# Substitutions in a minibinder against a START-like domain protein

The target was a START-like domain-containing protein from Bacteroidota.

Target sequence: MKTSIIKEQFSIDYILNSSVKILFNRLSCPLGLSEWFADNVTLKDDIFTFHWGKHSQKARLLSVKEPDYIRFKWIDNKANESENDYYFEFQVFQDDLTGDVHLTVTDFASPDEIEDAKILWDTQINDLIRLIGA

Starting binder sequence: DEEEEDRARFRRYLKQLRFFYWPFFHRDDDDEDDEELRRLLSDLRRIYRAVTEFERREGGVDGRVLAILARIIERFEERLERR

Modelled complex:
């Protein structure tokens, strides 16, 4: 019998060439998320539905403070909620000294999966960077 | 131009990996249907073949991404074996 593995929090920081307002919209609005994170995104009440090809996955909006951060929790397609404290989060801030706009992605994964999780986030954020560029 | 279309198609396949990796491997999945898992595995194998064909034709696929794809397939196979 496989025992549950406790997931660890990790974060990745990115610098993006965008205003805080525009970046946060792409991280928090269904239309904005549809430009890079998924093929299509809808929102009903506090539940986001992300579509990839013919597949979909739901997440509940746990918390949001515009234009600072947005936090989600993956739920199954039956809208059942897991009894863990895991989430994923996008946080945006502008560095006062450099003017750089930062995106911090926070997620949870088991220790042996963190490297893979970071690689997958990099590929998705590269899509966001391509959208923002030029 | 044909090269740009192929790369766009490749990136679309990579985007679908988000669906297969994070929602399924980071949830407790006690209630999943075997037929659904088999359909998902079939789709994932199709994606794997498409990505490897892209690598054969164009090159430049990150070996770490290929390894992740293979690990996702292995986890689906393991889950079906436990049922």
């Amino acid at each position: 019998m496989k025992t549950s593995i406790i997931k660890e929090q990790f974060s990745i920081d990115y610098i993006l060439n965008s205003s805080v307002k525009i970046l946060f919209n792409r991280l928090s609005c269904p239309l904005g998320l549809s430009e890079w994170f998924a093929d299509n995104v809808t929102l009903k009440d506090d539940i986001f539905t992300f579509h990839w090809g013919k597949h979909s996955q739901k997440a509940r909006l746990l918390s949001v403070k515009e234009p600072d951060y947005i936090r989600f929790k993956w739920i199954d397609n039956k809208a059942n909620e897991s009894e863990n404290d895991y989430y994923f989060e996008f946080q945006v801030f502008q560095d006062d000294l450099t003017g750089d706009v930062h995106l911090t992605v926070t997620d949870f994964a088991s220790p042996d999966e963190i490297e893979d999780a970071k690689i997958l986030w990099d590929t998705q954020i590269n899509d966001l960077i391509r959208l923002i560029g030029a | 131009d044909e090269e740009e279309e192929d790369r766009a198609r490749f990136r679309r396949y990579l985007k679908q990996l988000r669906f297969f990796y994070w929602p399924f491997f980071h949830r407790d999945d006690d209630d999943e249907d075997d037929e659904e898992l088999r359909r998902l595995l079939s789709d994932l194998r199709r994606i794997y073949r498409a990505v490897t064909e892209f690598e054969r034709r164009e090159g430049g696929v990150d070996g770490r991404v290929l390894a992740i794809l293979a690990r996702i397939i292995e986890r689906f196979e393991e889950r079906l074996e436990r049922r």

All structures and outcomes described here were predicted computationally, and none has been tested by experiment.

## 1. Positions 22, 26 and 29

The first mutant changed the binder's tryptophan 22 to isoleucine in helix 1, and phenylalanine replaced histidine 26 in the following loop, along with a change of aspartate 29 to alanine. It was predicted to bind better and became the parent, the design on which further substitutions were made.

Trp22 had rested against the target's Trp121, whereas Ile22 met Trp52, Gln57 and Trp74. Position 26 exchanged a hydrogen bond to target Lys7 for packing against Trp74, Ile75 and Asp76, while position 29 stayed out of contact. Binder Lys15 also gained target Phe37. Nonpolar coverage of Trp74 plausibly helped, although no single substitution could be credited.

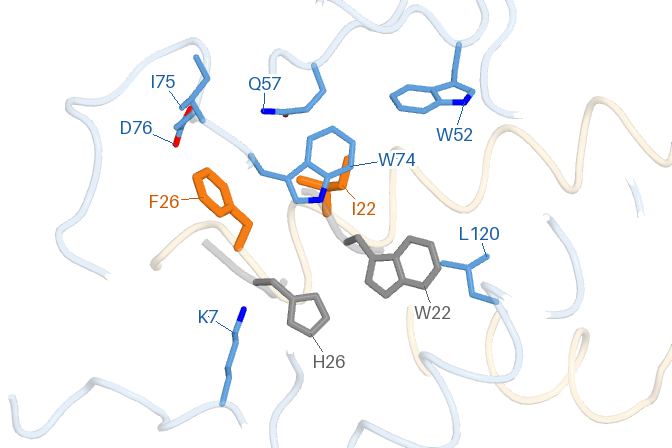
Tryptophan 22 to isoleucine and histidine 26 to phenylalanine near target Lys7, Trp52 and Trp74, with old side chains gray, new ones orange and target residues blue. Throughout, dashed lines are the polar contacts of just the one model drawn; the discussion ignores those that don't recur across predictions.

## 2. Positions 18 and 26

Arginine 18 to phenylalanine, in helix 1, was paired with phenylalanine 26 to methionine in the loop. Predicted binding was much worse, and the parent was kept.

The mutant could not be placed reliably on the target. Arg18 had lain against target Phe37, Trp52, Leu120 and Trp121 while hydrogen bonding to Gln124. Arginine can both stack on aromatic rings and donate hydrogen bonds, whereas phenylalanine can only stack. This may explain the loss, though removing the ring at 26 could have contributed.

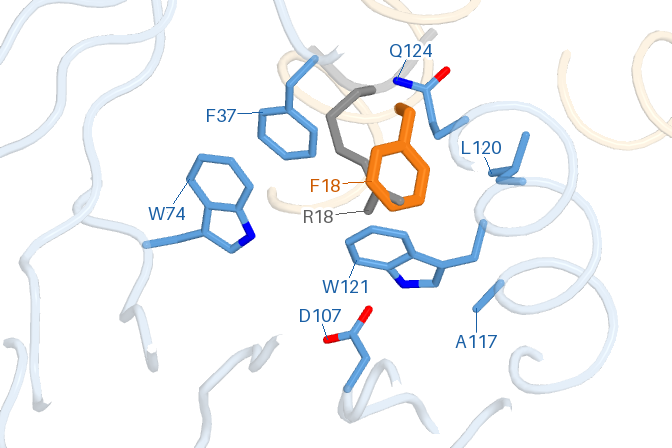
Arginine 18 to phenylalanine, with target Phe37, Leu120, Trp121 and Gln124.

## 3. Positions 14 and 21

With leucine 14 to phenylalanine and tyrosine 21 to phenylalanine, both in helix 1, the binder was predicted to bind worse. Neither substitution was retained.

Position 14 still touched target Thr123, but the ring at 21 left Ala117 for Thr123 and Gln124, keeping Leu120. The binder shifted, and its Lys15 lost contact with target Phe37 and a backbone hydrogen bond to Trp52. A new salt bridge from binder Arg18 to target Asp127 apparently did not compensate.

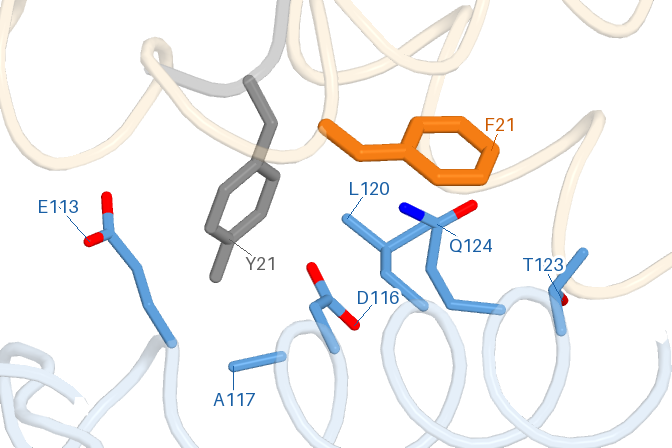
Tyrosine 21 to phenylalanine, with target Ala117, Leu120, Thr123 and Gln124.

## 4. Positions 11 and 14

Helix 1 next received arginine 11 to aspartate and leucine 14 to glutamine. This mutant was predicted to bind far worse and was set aside.

Asp11 replaced a repulsion from target Arg130 with a salt bridge, but itself lay near the negative Asp127. Gln14 kept the contact with target Thr123, using a polar amide in place of a hydrocarbon. Either the new repulsion or the weaker nonpolar contact could have been costly, but the contacts did not explain so large a decline.

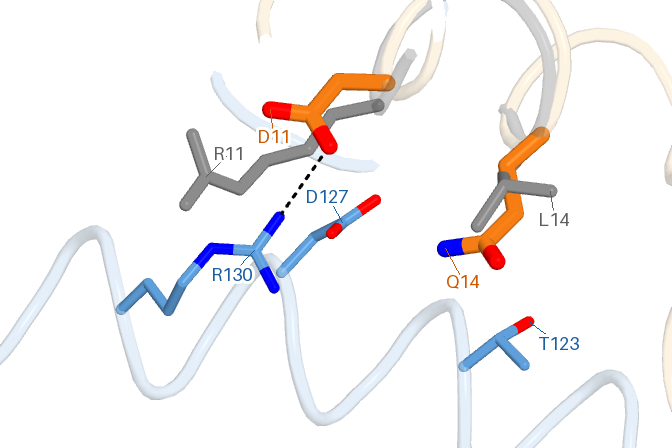
Arginine 11 to aspartate and leucine 14 to glutamine, with target Thr123, Asp127 and Arg130.

## 5. Positions 18, 21 and 64

Arginine 18 to isoleucine and tyrosine 21 to leucine in helix 1 accompanied arginine 64 to leucine in helix 3. Predicted binding fell sharply, so the parent stood.

The binder adopted a different orientation. Ile18 only grazed target Leu120, Leu21 had no lasting partner, and position 64 moved from target Ile119 to Leu120 and Trp121. A second failure involving Arg18 suggested that its long, hydrogen-bonding side chain anchored helix 1.

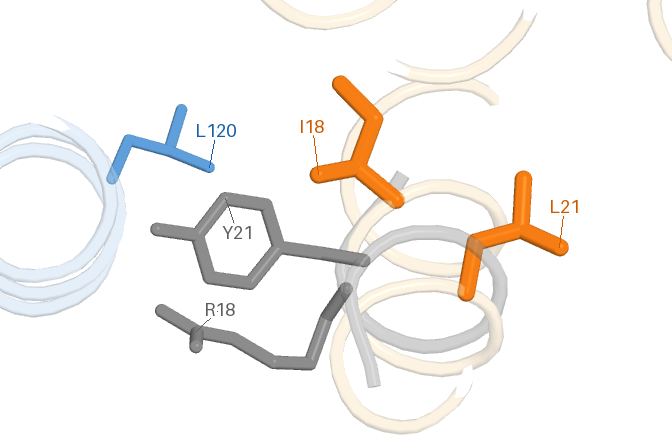
Arginine 18 to isoleucine and tyrosine 21 to leucine near target Leu120, with the parent superimposed on the new pose.

## 6. Positions 21, 26 and 64

This mutant combined tyrosine 21 to histidine, phenylalanine 26 to methionine and arginine 64 to lysine. It was predicted to bind worse and was dropped.

Each new residue kept its predecessor's target partners: Ala117 and Leu120 for His21; Trp74, Ile75 and Asp76 for Met26; and Ile119 for Lys64. Binder Asp30 additionally reached target Lys2. No lost contact explained the result, although the smaller histidine or the flexible methionine may have covered these surfaces less well.

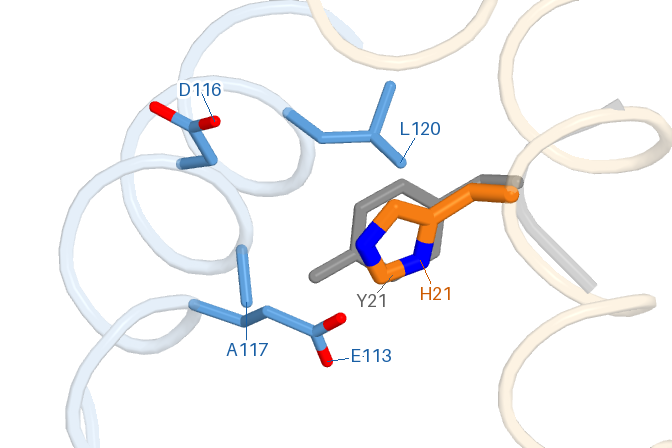
Tyrosine 21 to histidine, with target Ala117 and Leu120.

## 7. Positions 20, 25 and 26

Around the end of helix 1, the substitutions were phenylalanine 20 to methionine, phenylalanine 25 to aspartate and phenylalanine 26 to serine. The prediction was for much worse binding, and none was kept.

None of the new side chains held a stable contact. Phe20 and Phe25 had only brushed the target, but Phe26 had covered its Trp74, Ile75 and Asp76, making that ring the likeliest loss. Binder Ile22 also parted from target Trp52.

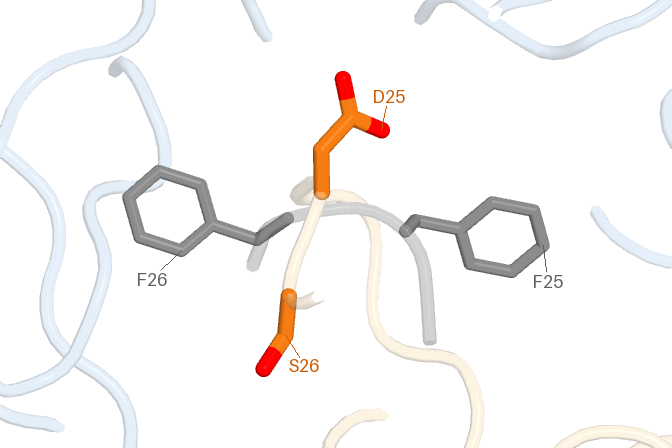
Phenylalanine 25 to aspartate and phenylalanine 26 to serine, with the parent superimposed on the new pose and no target residue near enough to draw.

## 8. Positions 21 and 68

Tyrosine 21 to leucine, together with isoleucine 68 to glutamate in helix 3, gave a mutant predicted to bind far worse. The parent remained.

No dependable arrangement of the complex emerged. Ile68 had lain against target Asp116 and Ile119, so a glutamate there would probably face a like charge and a nonpolar surface. Leu21 may also have been a poor replacement for the ring over target Ala117 and Leu120.

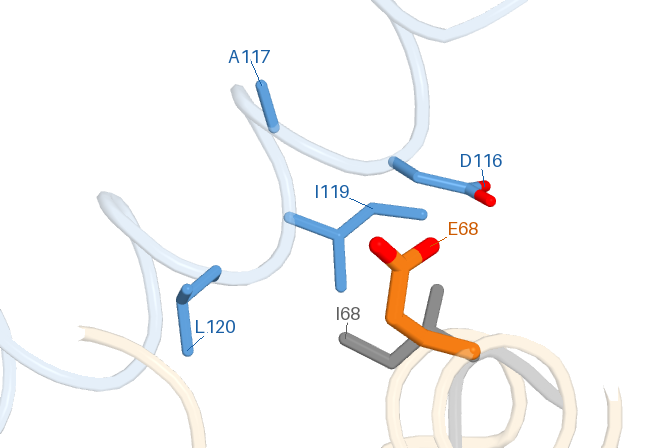
Isoleucine 68 to glutamate near target Asp116 and Ile119, with the mutant superimposed on the parent's pose.

## 9. Positions 14 and 22

Leucine 14 to glutamate and isoleucine 22 to histidine, both in helix 1, worsened predicted binding and were not carried forward.

Glu14 lost target Thr123, and His22 kept Trp74 but not Trp52 or Gln57. The binder shifted, gaining contacts with target Leu120, Gln124 and Asp127 while its Arg11 left target Arg130 and its Lys15 left target Phe37. Polar groups seemed less suited than aliphatic ones to at least one of these positions.

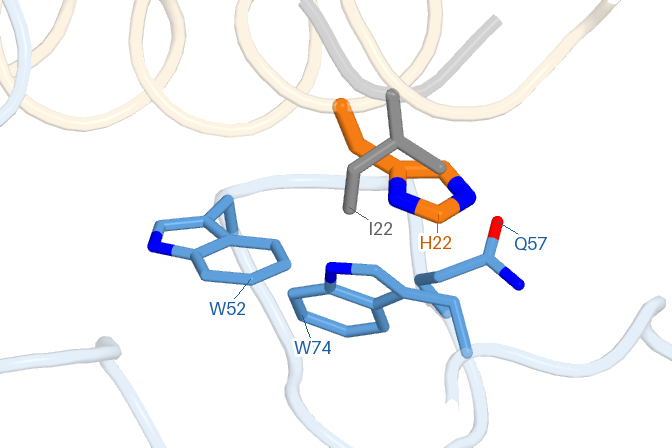
Isoleucine 22 to histidine, with target Trp52, Gln57 and Trp74.

## 10. Positions 10, 23 and 28

Phenylalanine 10 to valine and proline 23 to arginine in helix 1 were joined by aspartate 28 to lysine in the loop. The mutant was predicted to bind better and became the new parent.

The contacts offered no explanation. None of these positions engaged the target consistently before or after, and binder Lys15 and Ile22 lost contacts with target Asp39 and Trp52, respectively. Removing a helical proline, or adding positive charge near the binder's acidic loop, may have helped indirectly.

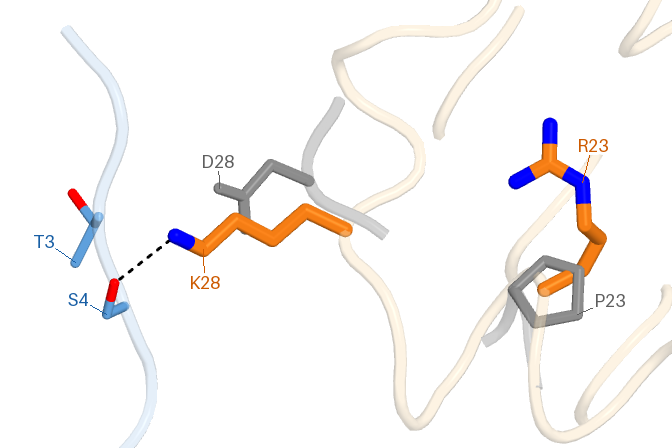
Aspartate 28 to lysine and proline 23 to arginine, with target Thr3 and Ser4.

## 11. Positions 21, 28 and 72

Tyrosine 21 to arginine, lysine 28 to leucine and, in helix 3, isoleucine 72 to leucine left predicted binding about the same. The parent was retained.

Arg21 covered target Ala117 and Leu120 as tyrosine had, suggesting that a long side chain with a flat end could stand in for the ring. Leu28 skimmed target Lys2, and Leu72 stayed clear. Binder Arg18 and Arg23 gained salt bridges to target Asp107 and Asp76, perhaps offset by binder Lys15 losing Phe37 and its hydrogen bond to Trp52 on the target.

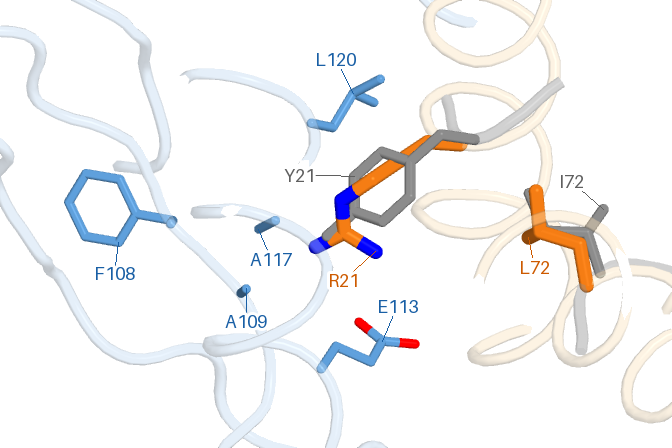
Tyrosine 21 to arginine and isoleucine 72 to leucine, with target Glu113, Ala117 and Leu120.

## 12. Positions 24 and 68

Phenylalanine 24 to leucine in helix 1 was combined with isoleucine 68 to valine in helix 3. Predicted binding improved, and this mutant took over as parent.

Position 24 had no persistent target contact in either form, while the smaller Val68 preserved packing on target Asp116 and Ile119. Binder Phe20, Val65 and Arg71 gained packing against target His55, Thr123 and Asp116, respectively, although Arg75 lost its salt bridge to target Glu113. Less bulk may have let the helices settle more closely, but neither substitution was tested alone.

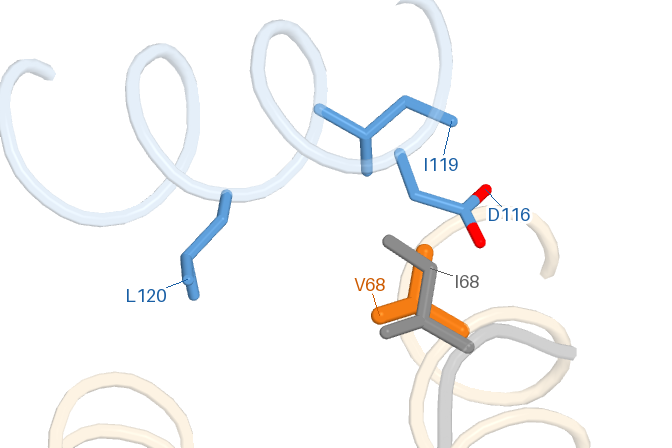
Isoleucine 68 to valine, with target Asp116, Ile119 and Leu120.

## 13. Positions 11 and 64

A mutant bearing arginine 11 to lysine and arginine 64 to lysine was predicted to bind about as well as the parent, which stayed in place.

Lys11 no longer met target Arg130, removing both packing and repulsion. Lys64 kept target Ile119 but lacked the arginine's salt bridge to Asp122, which therefore appeared dispensable.

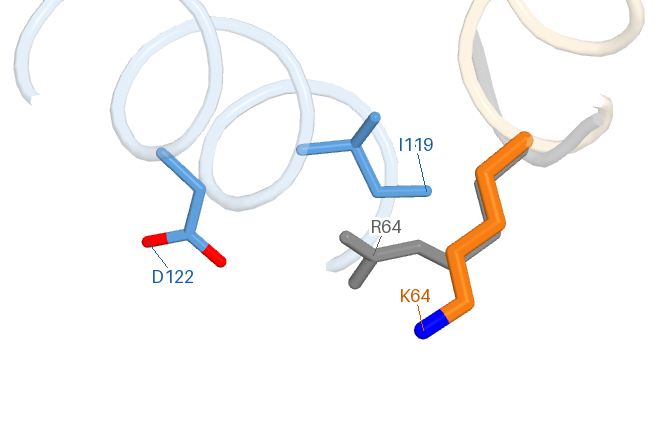
Arginine 64 to lysine, with target Ile119 and Asp122.

## 14. Positions 16, 25 and 27

Helix 1 and its loop received glutamine 16 to alanine, phenylalanine 25 to serine and arginine 27 to alanine. Predicted binding was essentially unchanged, and the substitutions were not adopted.

Ala16 still reached target Trp52, so a methyl group seemed sufficient there. Ser25 gave up packing on target Glu113 and a backbone hydrogen bond to Lys7, and Ala27 lost a marginal contact with Asn77. Binder Arg75 regained its salt bridge to target Glu113, possibly compensating.

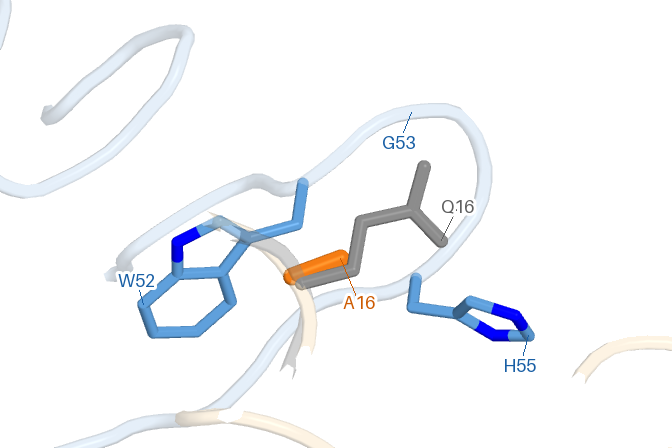
Glutamine 16 to alanine, with target Trp52, Gly53 and His55.

## 15. Positions 65, 70 and 74

Within helix 3, valine 65 to leucine, alanine 70 to glutamate and glutamate 74 to serine made no appreciable difference to predicted binding. The parent was kept.

Leu65 met target Thr123 just as valine had, and positions 70 and 74 remained outside the interface, which probably explained their tolerance of altered charge.

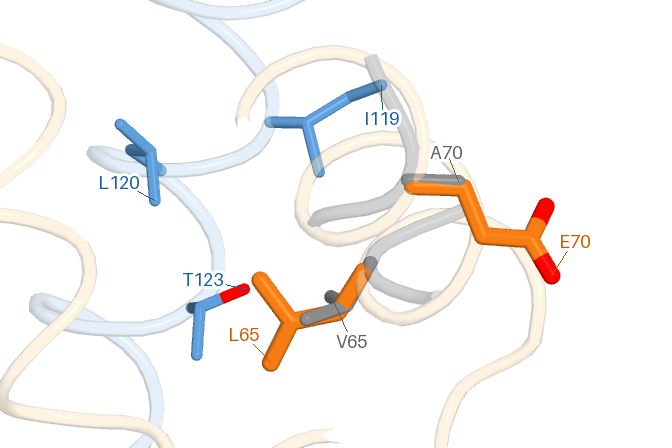
Valine 65 to leucine and alanine 70 to glutamate, with target Ile119, Leu120 and Thr123.

## 16. Positions 16, 25 and 64

Glutamine 16 to alanine and phenylalanine 25 to serine recurred, now with arginine 64 to lysine. The mutant was predicted to bind much like the parent and did not replace it.

Ala16 and Lys64 held target Trp52 and Ile119, but the hydrogen bond to Lys7 and salt bridge to Asp122 disappeared. Binder Phe26 gained target Gln57, and Arg75 again paired with target Glu113. These polar contacts appeared to be exchangeable.

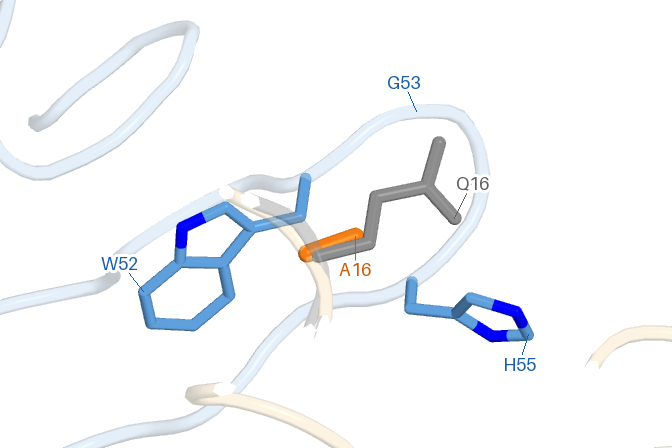
Glutamine 16 to alanine beside target Trp52, Gly53 and His55.

## 17. Positions 15, 18 and 68

Lysine 15 to isoleucine and arginine 18 to tryptophan in helix 1 came with valine 68 to lysine in helix 3. Binding was predicted to be far worse, and the mutant was discarded.

Its position on the target was uncertain. In the parent, Lys15 had stretched across target Trp36, Phe37, Ala38 and Trp52, sharing that aromatic patch with binder Arg18. Isoleucine may have been too short and tryptophan too bulky, while Lys68 would have brought a charge beside target Ile119. These effects could not be separated.

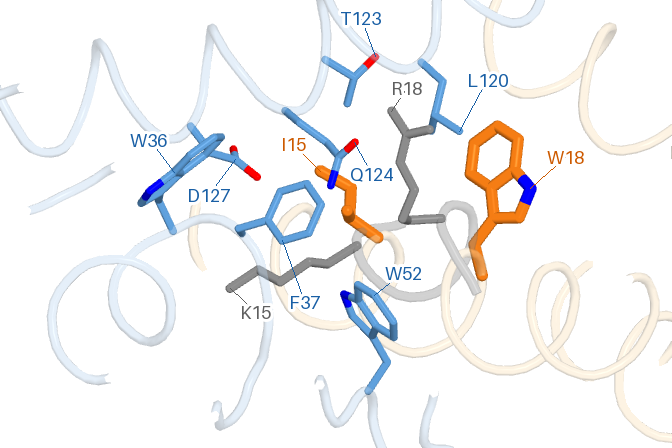
Arginine 18 to tryptophan and lysine 15 to isoleucine near target Trp36, Phe37, Trp52 and Gln124, with the mutant superimposed on the parent's pose.

## 18. Positions 11, 19 and 64

Arginine 11 to lysine and phenylalanine 19 to tyrosine in helix 1, with arginine 64 to leucine, left predicted binding roughly level. The parent stood.

Tyr19 kept target Trp52, His55 and Ser56 and added Gln57, while binder Phe20 lost target His55. Lys11 only grazed target Asp127. Leu64 retained target Ile119 without a salt bridge, suggesting that the earlier decline involving Leu64 arose from its companion substitutions.

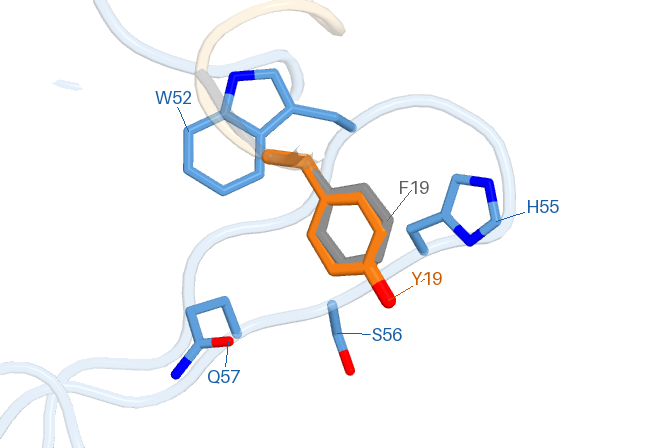
Phenylalanine 19 to tyrosine, with target Trp52, His55, Ser56 and Gln57.

## 19. Positions 11 and 19

After arginine 11 to glutamine and phenylalanine 19 to tryptophan, the binder was predicted to bind about equally well, and the parent was kept.

Gln11 made no lasting contact. Trp19 retained the phenylalanine's partners and hydrogen bonded to the backbone of target Ser56, but binder Phe20 and Asp43 lost their contacts with target His55. The site accepted a larger ring, with gains and losses apparently cancelling.

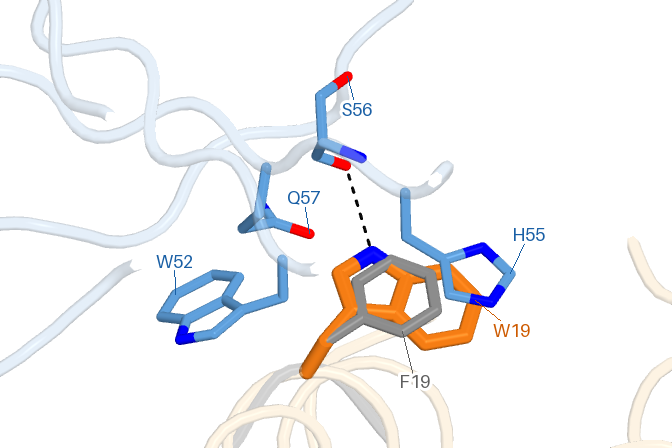
Phenylalanine 19 to tryptophan, with target Trp52, His55, Ser56 and Gln57.

## The resulting design and the target's preferences

The best design was mutant 12, which also carried the substitutions of mutants 1 and 10. It was predicted to bind far better than the starting binder, through a confidently modelled interface.

Final sequence: DEEEEDRARVRRYLKQLRFFYIRLFFRKADDEDDEELRRLLSDLRRIYRAVTEFERREGGVDGRVLAVLARIIERFEERLERR

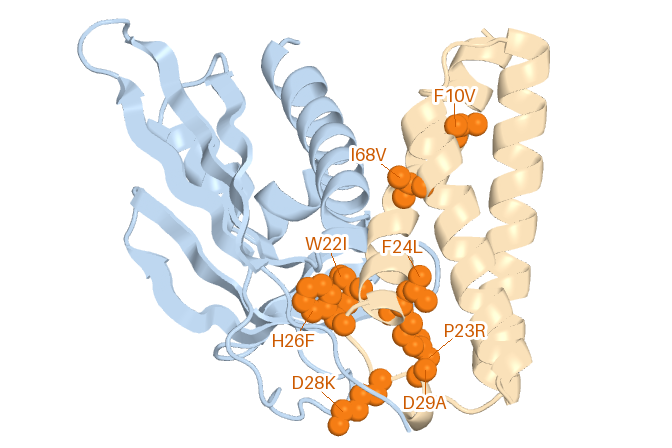
The final complex, with the target pale blue, the binder pale orange and side chains that differ from the start as orange spheres.

The predictions favored an interface carried by binder helix 1, with long, positively charged Lys15 and Arg18 lying across target Phe37 and Trp52, and Arg18 hydrogen bonding to target Gln124. Around these, they favored an aromatic residue at 19, tyrosine or arginine at 21 over target Ala117 and Leu120, and nonpolar Ile22 and Phe26 against target Trp74. In helix 3 they favored a small aliphatic residue at 68 and a side chain at 64 long enough to reach target Ile119. Binder positions 11, 16, 25 and 65 tolerated some variation.

The predictions disfavored hydrophobic replacements for binder Arg18, either charge at 68, aspartate at 11, histidine at 22, phenylalanine, histidine or leucine at 21, and replacement of Leu14 or Phe26. Because every mutant combined substitutions, each of these preferences remained an inference.